# Mutating a minibinder against a universal stress protein

The target was a universal stress protein from Ilumatobacteraceae, possibly a single domain of it.

Target sequence: MSSDEPTPTTNPRTNPMLVVAVDLSPESMYALDLAAAMAAPQRAALRIIHVHHAPPTLSVSAAATVEFEKAETEIDGLVKKAVSDHLAEFDGEWSLVSRSGNIAHELLAEAEDVDAGLIVVGHRSHGTVRDFLLGSVASNIVHHSRRSVLVAIEPKTK

The site centred on the target's V149–I153 strand, together with helix residues Y30, L34, M38 and V142 and loop residues including P16, R146 and S148.

Starting binder (66 residues): MTLDLDLNKDKVISIEETPEKDKNGKPIIKADLIYKTEDGKEKRKRVKATKMSLTPDNTLRFELVQ

Here is the predicted structure of the unmutated complex.
Amino acid sequence: MSSDEPTPTTNPRTNPMLVVAVDLSPESMYALDLAAAMAAPQRAALRIIHVHHAPPTLSVSAAATVEFEKAETEIDGLVKKAVSDHLAEFDGEWSLVSRSGNIAHELLAEAEDVDAGLIVVGHRSHGTVRDFLLGSVASNIVHHSRRSVLVAIEPKTK
Amino acid sequence: MTLDLDLNKDKVISIEETPEKDKNGKPIIKADLIYKTEDGKEKRKRVKATKMSLTPDNTLRFELVQ
Repeated sequence: MSSDEPTPTTNPRTNPMLVVAVDLSPESMYALDLAAAMAAPQRAALRIIHVHHAPPTLSVSAAATVEFEKAETEIDGLVKKAVSDHLAEFDGEWSLVSRSGNIAHELLAEAEDVDAGLIVVGHRSHGTVRDFLLGSVASNIVHHSRRSVLVAIEPKTK
Repeated sequence: MTLDLDLNKDKVISIEETPEKDKNGKPIIKADLIYKTEDGKEKRKRVKATKMSLTPDNTLRFELVQ
């Protein structure tokens, strides 16, 4: 029995996975809502990531380490509730993960791990802006990403 | 007229929706498209659009203000 099937030249699934960075800020929750709206027509999957700011030293005591982990677990619960509330009407698949460390580095690593089609991050508007300006985290993500990055800026109401 | 960005390439996009309206009363999206070309150079383009959509072929489509 011979099976000479041609090798597919493209990804058979064209729906992207969107990676969204959240941190409970209004700008990050706007980015999550935008990503969900973009994903909904195709039921594209969402991978939501929260990155804890890790403590800067490795020499902390075992007791201090336990307290940091406890605080991170409590924040994870708050993030999960906020994400679940915002995605209550989203019909697609989504998952939430947490990492610790440098936000841009961990976000880019997560996007690589899941082979994201688009990275979505929030950014606050800089009021009177002559040029588009990014804070250092967003600029770092934009500069170092090999993937498309959408920097979502919530519209101002007037 | 449309502008399509192929999300399968390494492109960087930033978007700001605004309360501005075109001459016909339609809302305007201002987009600063910041993307890397295949040789690693950064390119920046500013556009105004009335609609942004993600298409099934992994393309981000802007319908430009005319």

The binder's second strand paired with that target strand through backbone hydrogen bonds from I13 and I15. All structures and binding effects here are model predictions, not experimental findings. Each variant was made from, and compared with, the best design so far, called the reference. Mutations always refer to the binder.

## S14I

With S14I, the modelled interface improved greatly. On the pairing strand, serine had touched target V151, whereas isoleucine rested against target I153, and binder M52 reached target L150. A branched, nonpolar side chain probably suited both the strand and its greasy neighbours. This variant became the reference.

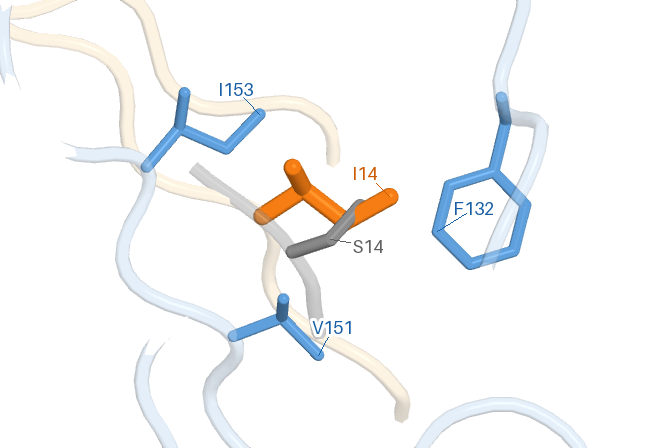
S14I beside target F132, V151 and I153, with the old side chain gray, the new one orange and target residues blue. These views use one predicted model apiece and draw its polar contacts as dashes; the description keeps to bonds found in a majority of the models.

## K9Y, I13W and T55Q

Together, K9Y, I13W and T55Q were predicted to bind far worse. Tyrosine lost the backbone hydrogen bond that K9 had made from its loop to target S148. W13 kept the strand pairing, and position 55 remained peripheral. The lost bond may have mattered, but no mutation could be singled out.

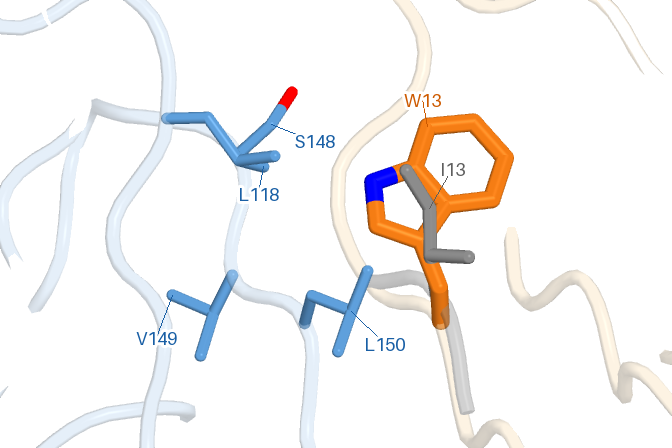
I13W with target L118, S148, V149 and L150.

## I13W

On its own, I13W made the modelled interface deteriorate. Isoleucine had paired with target V149 and V151 and leaned on L150; tryptophan touched only target V142. The bulky ring probably fitted poorly, although the previous variant showed that it did not always break the pairing.

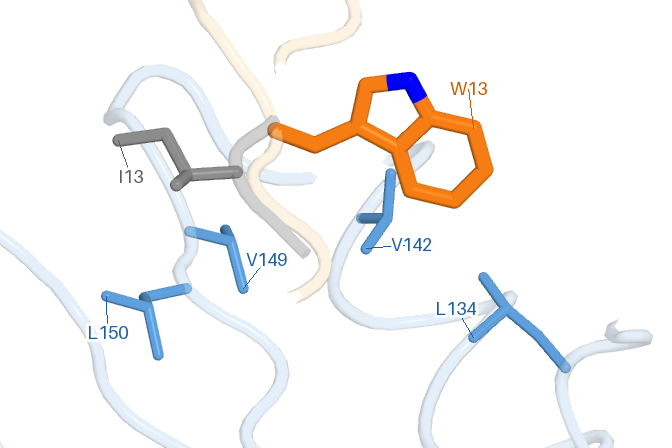
I13W among target L134, V142, V149 and L150.

## D10Y, I13L and E16K

Predicted binding was much worse with D10Y, I13L and E16K. Position 10 traded contact with target R146 for a backbone hydrogen bond to S148. L13 preserved isoleucine's contacts, and K16 added a hydrogen bond to target G127 and contact with V129. These contacts did not explain the decline.

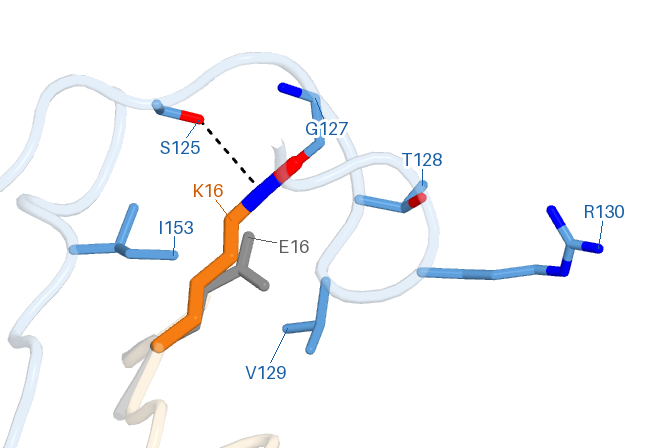
E16K near target G127, V129, R130 and I153.

## D10E, I14R and K30M

Combining D10E, I14R and K30M sharply degraded the modelled interface. E10 lost target R146, and R14 moved from target I153 to V142. Removing K30's like-charge encounter with target R130 did not rescue the variant. Placing a charge among nonpolar residues at position 14 was a plausible, unisolated cause.

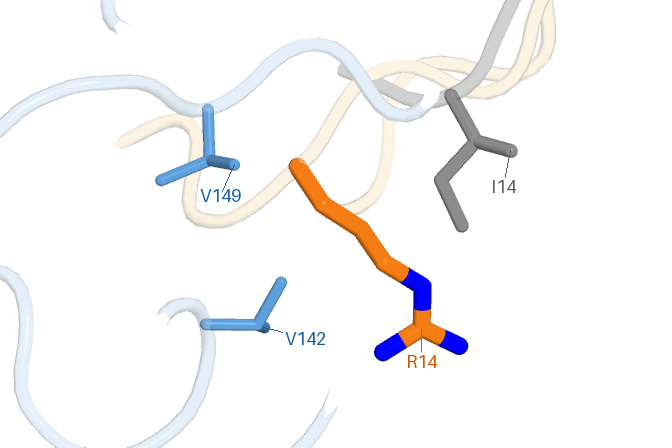
I14R near target V142 and V149, with the old binder laid onto the new pose.

## V12Q

The V12Q variant was predicted to bind far worse. Both side chains touched target V142 from the pairing strand, so the difference probably lay in chemistry: a flexible, polar amide had replaced a compact hydrophobic group that favours strands.

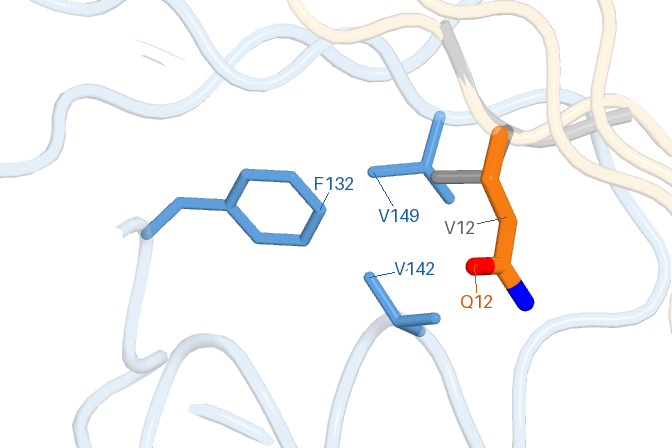
V12Q with target F132, V142 and V149.

## L54A

L54A, in the binder's fourth strand, improved the modelled interface. Alanine gave up target L18 but kept P16 and the backbone bond to M38. Binder L7, E17 and S53 gained contacts with target P16, P155 and P41, respectively, while M52 lost target L150. The smaller side chain may have let the binder settle better. This became the reference.

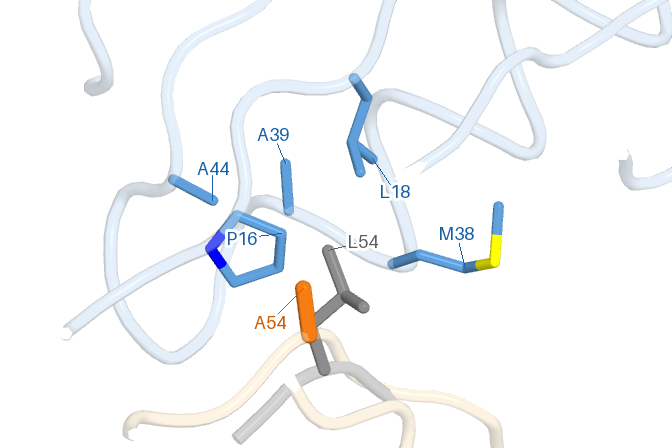
L54A beside target P16, L18 and M38.

## N8Q, E16D and A54G

With N8Q, E16D and A54G, the modelled interface deteriorated badly. Position 8 had no stable contact either way, D16 only grazed target I153, and G54 lost target P16 and the bond to M38. The binder shifted, shedding the contacts gained with L54A. Either shortened side chain could have contributed.

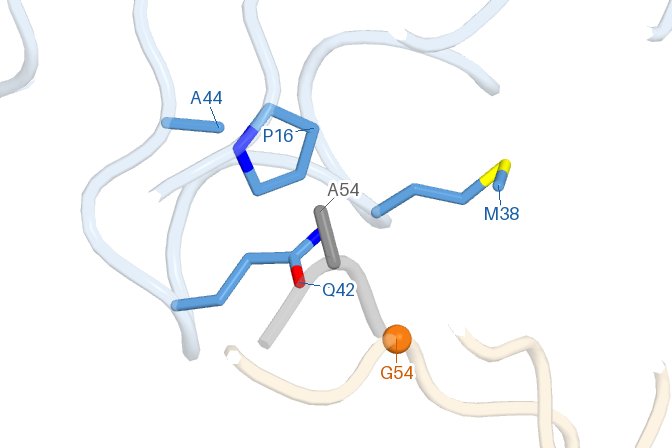
A54G with target P16, M38, Q42 and A44.

## L7S, M52L and T59I

A variant carrying L7S, M52L and T59I was predicted to bind much worse. Serine hydrogen-bonded to target S148 but lacked leucine's contacts with P16 and L118. L52 kept target M38 but lost L34, and I59 found no lasting partner. The binder moved, perhaps because nonpolar contact had thinned in two places.

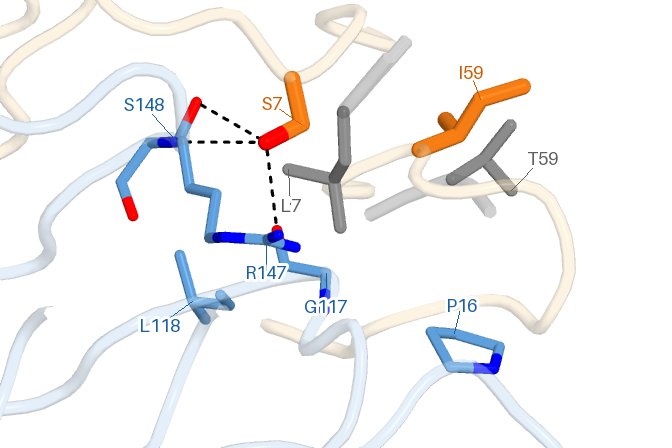
L7S and T59I near target P16, G117, L118 and S148.

## L60D

L60D caused a large deterioration of the modelled interface. From the fifth strand, leucine had only brushed target M38, L118 and L150, yet with aspartate the binder could not be placed reliably. A charge may have been costly in these nonpolar surroundings, or disturbed the binder's own fold.

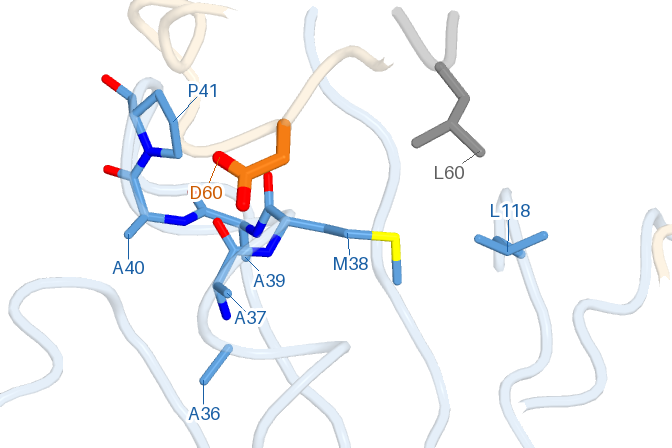
L60D near target M38, P41 and L118, with the variant laid onto the earlier pose.

## L7P, E17M and N58R

Predicted binding fell steeply with L7P, E17M and N58R. No trustworthy arrangement emerged, so new contacts could not be read. Previously, L7 had touched target P16 and L118 and bonded to S148, E17 had met target P155, and N58 had been marginal. Proline's restricted backbone was one possible cause.

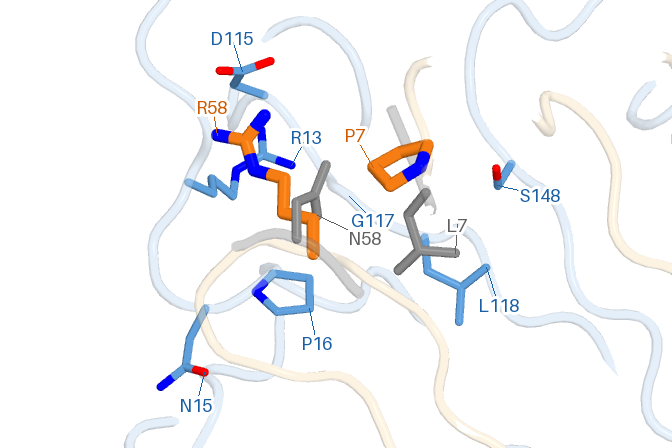
N58R and L7P near target P16, G117, L118 and S148, with the variant laid onto the earlier pose.

## K11E

K11E was predicted to bind worse. This loop position kept its backbone bonds to target S148 and V149. Elsewhere, binder D57 lost a backbone bond to target T14, while L60 gained target M38. The charge reversal may have acted indirectly; the local contacts offered no explanation.

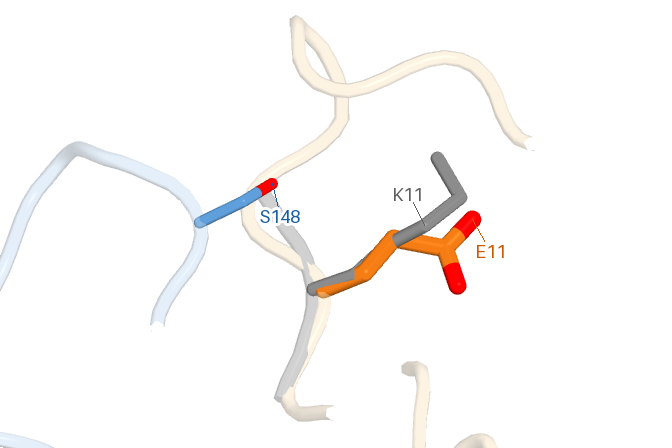
K11E beside target S148.

## M52Y, A54I and N58T

The modelled interface deteriorated with M52Y, A54I and N58T. Y52 retained target L34 and M38, I54 added contact with target L18, and T58 met target P16. However, binder L7, I15 and S53 lost target P16, L34 and P41, respectively. Extra bulk may have unseated other parts of the binder.

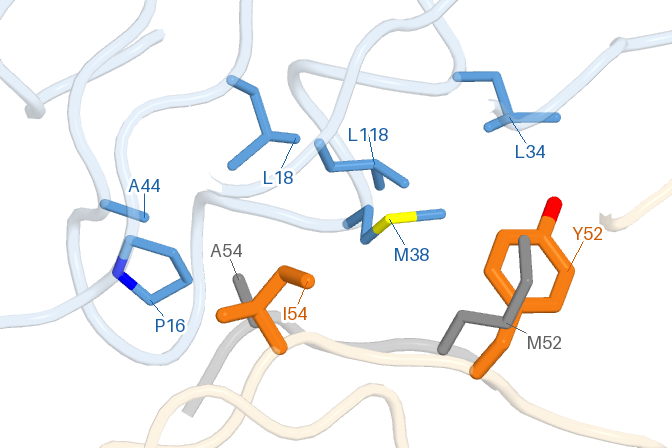
A54I and M52Y among target P16, L18, L34 and M38.

## K11A, E17P and M52I

Introducing K11A, E17P and M52I made predicted binding far worse. A11 preserved its backbone bonds, P17 touched target Y30 as well as P155, and I52 lost target L34. The shorter reach at position 52 and proline in the pairing strand were both suspects.

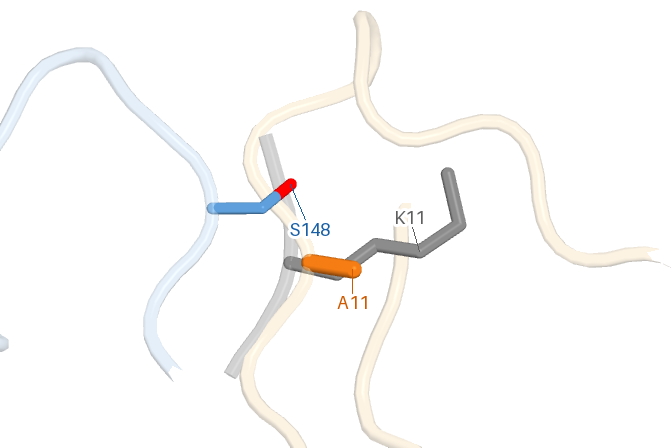
K11A beside target S148.

## D10E

D10E alone left the modelled interface essentially unchanged. Glutamate kept target R146 and the negative charge, though it lost R147. This tolerance suggested that I14R or K30M had driven the earlier decline involving D10E, albeit from a different reference.

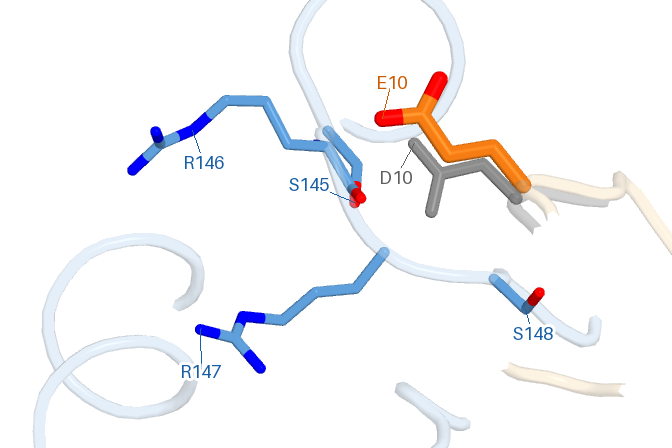
D10E with target R146, R147 and S148.

## E17P

By itself, E17P was predicted to bind far worse. Glutamate had rested against target P155; with proline, the binder's position was uncertain. Proline lacks a backbone NH and fits strands poorly, which could account for both variants containing it here.

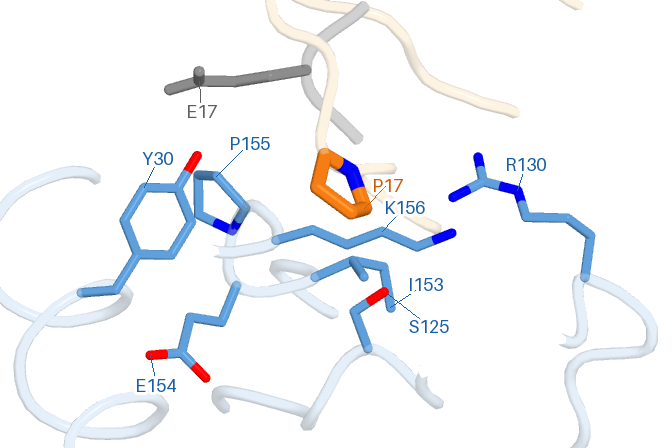
E17P near target Y30, I153 and P155, with the variant laid onto the earlier pose.

## D10P, I15T and I29L

The combination of D10P, I15T and I29L improved the modelled interface. P10 retained target R146 and R147. T15 lost target L34 but kept L150 and the strand pairing, while L29 newly grazed L34. Binder L7 gained target G117, and M52 regained target L150. Proline may have steadied the loop, but the credit could not be divided. This became the reference.

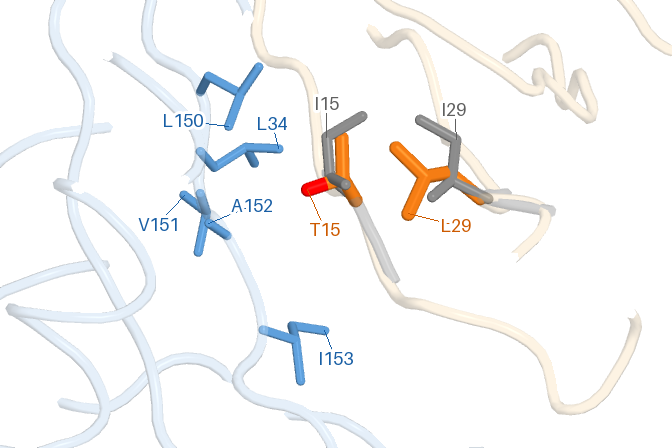
I15T and I29L with target L34, L150, V151 and I153.

## I13T

With I13T, the modelled interface deteriorated severely. Isoleucine had paired with target V149 and V151 and covered L150; threonine yielded no dependable placement. Although also branched, it was probably too small and polar for this position.

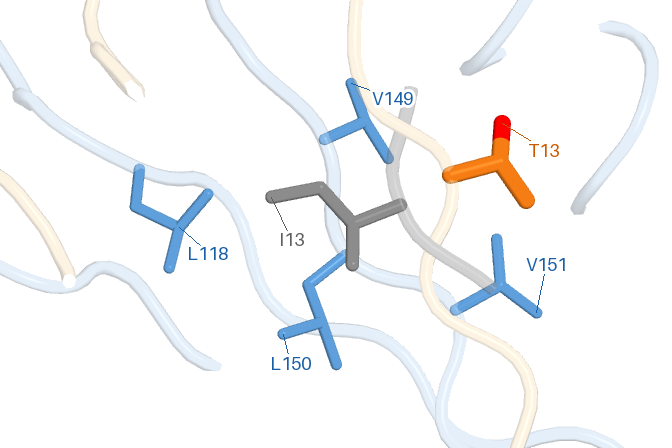
I13T near target L118, V149, L150 and V151, with the variant laid onto the earlier pose.

## The final design and what this target wants

The best design carried D10P, S14I, I15T, I29L and L54A. It was predicted to bind far better than the starting binder, with a confidently modelled interface.

Final binder: MTLDLDLNKPKVIITEETPEKDKNGKPILKADLIYKTEDGKEKRKRVKATKMSATPDNTLRFELVQ

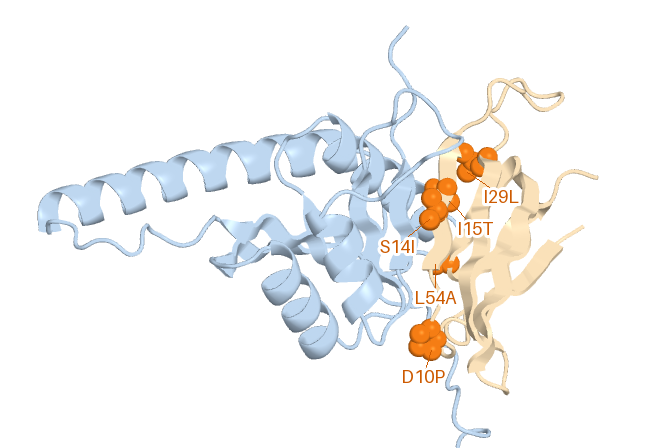
The final complex, with the target pale blue, the binder pale orange and side chains differing from the start as orange spheres.

The predictions favoured backbone pairing from binder K11, I13 and T15 to target V149, V151 and I153, supported by branched hydrophobic side chains: V12 against target V142, I13 against L150, and I14 against F132 and I153. Position 15 accepted threonine, and position 10 accepted aspartate, glutamate or proline beside target R146.

Around this strand, they favoured a small alanine at 54 near target P16 and a nonpolar leucine at 60. L7 against target L118 and M52 across target L34, M38 and L150 also appeared worth keeping, although they were only changed in combinations.

The predictions disfavoured polar replacements at 12 and 13, tryptophan at 13, acidic residues at 11 and 60, and proline at 17, where glutamate hydrogen-bonded to target Y30.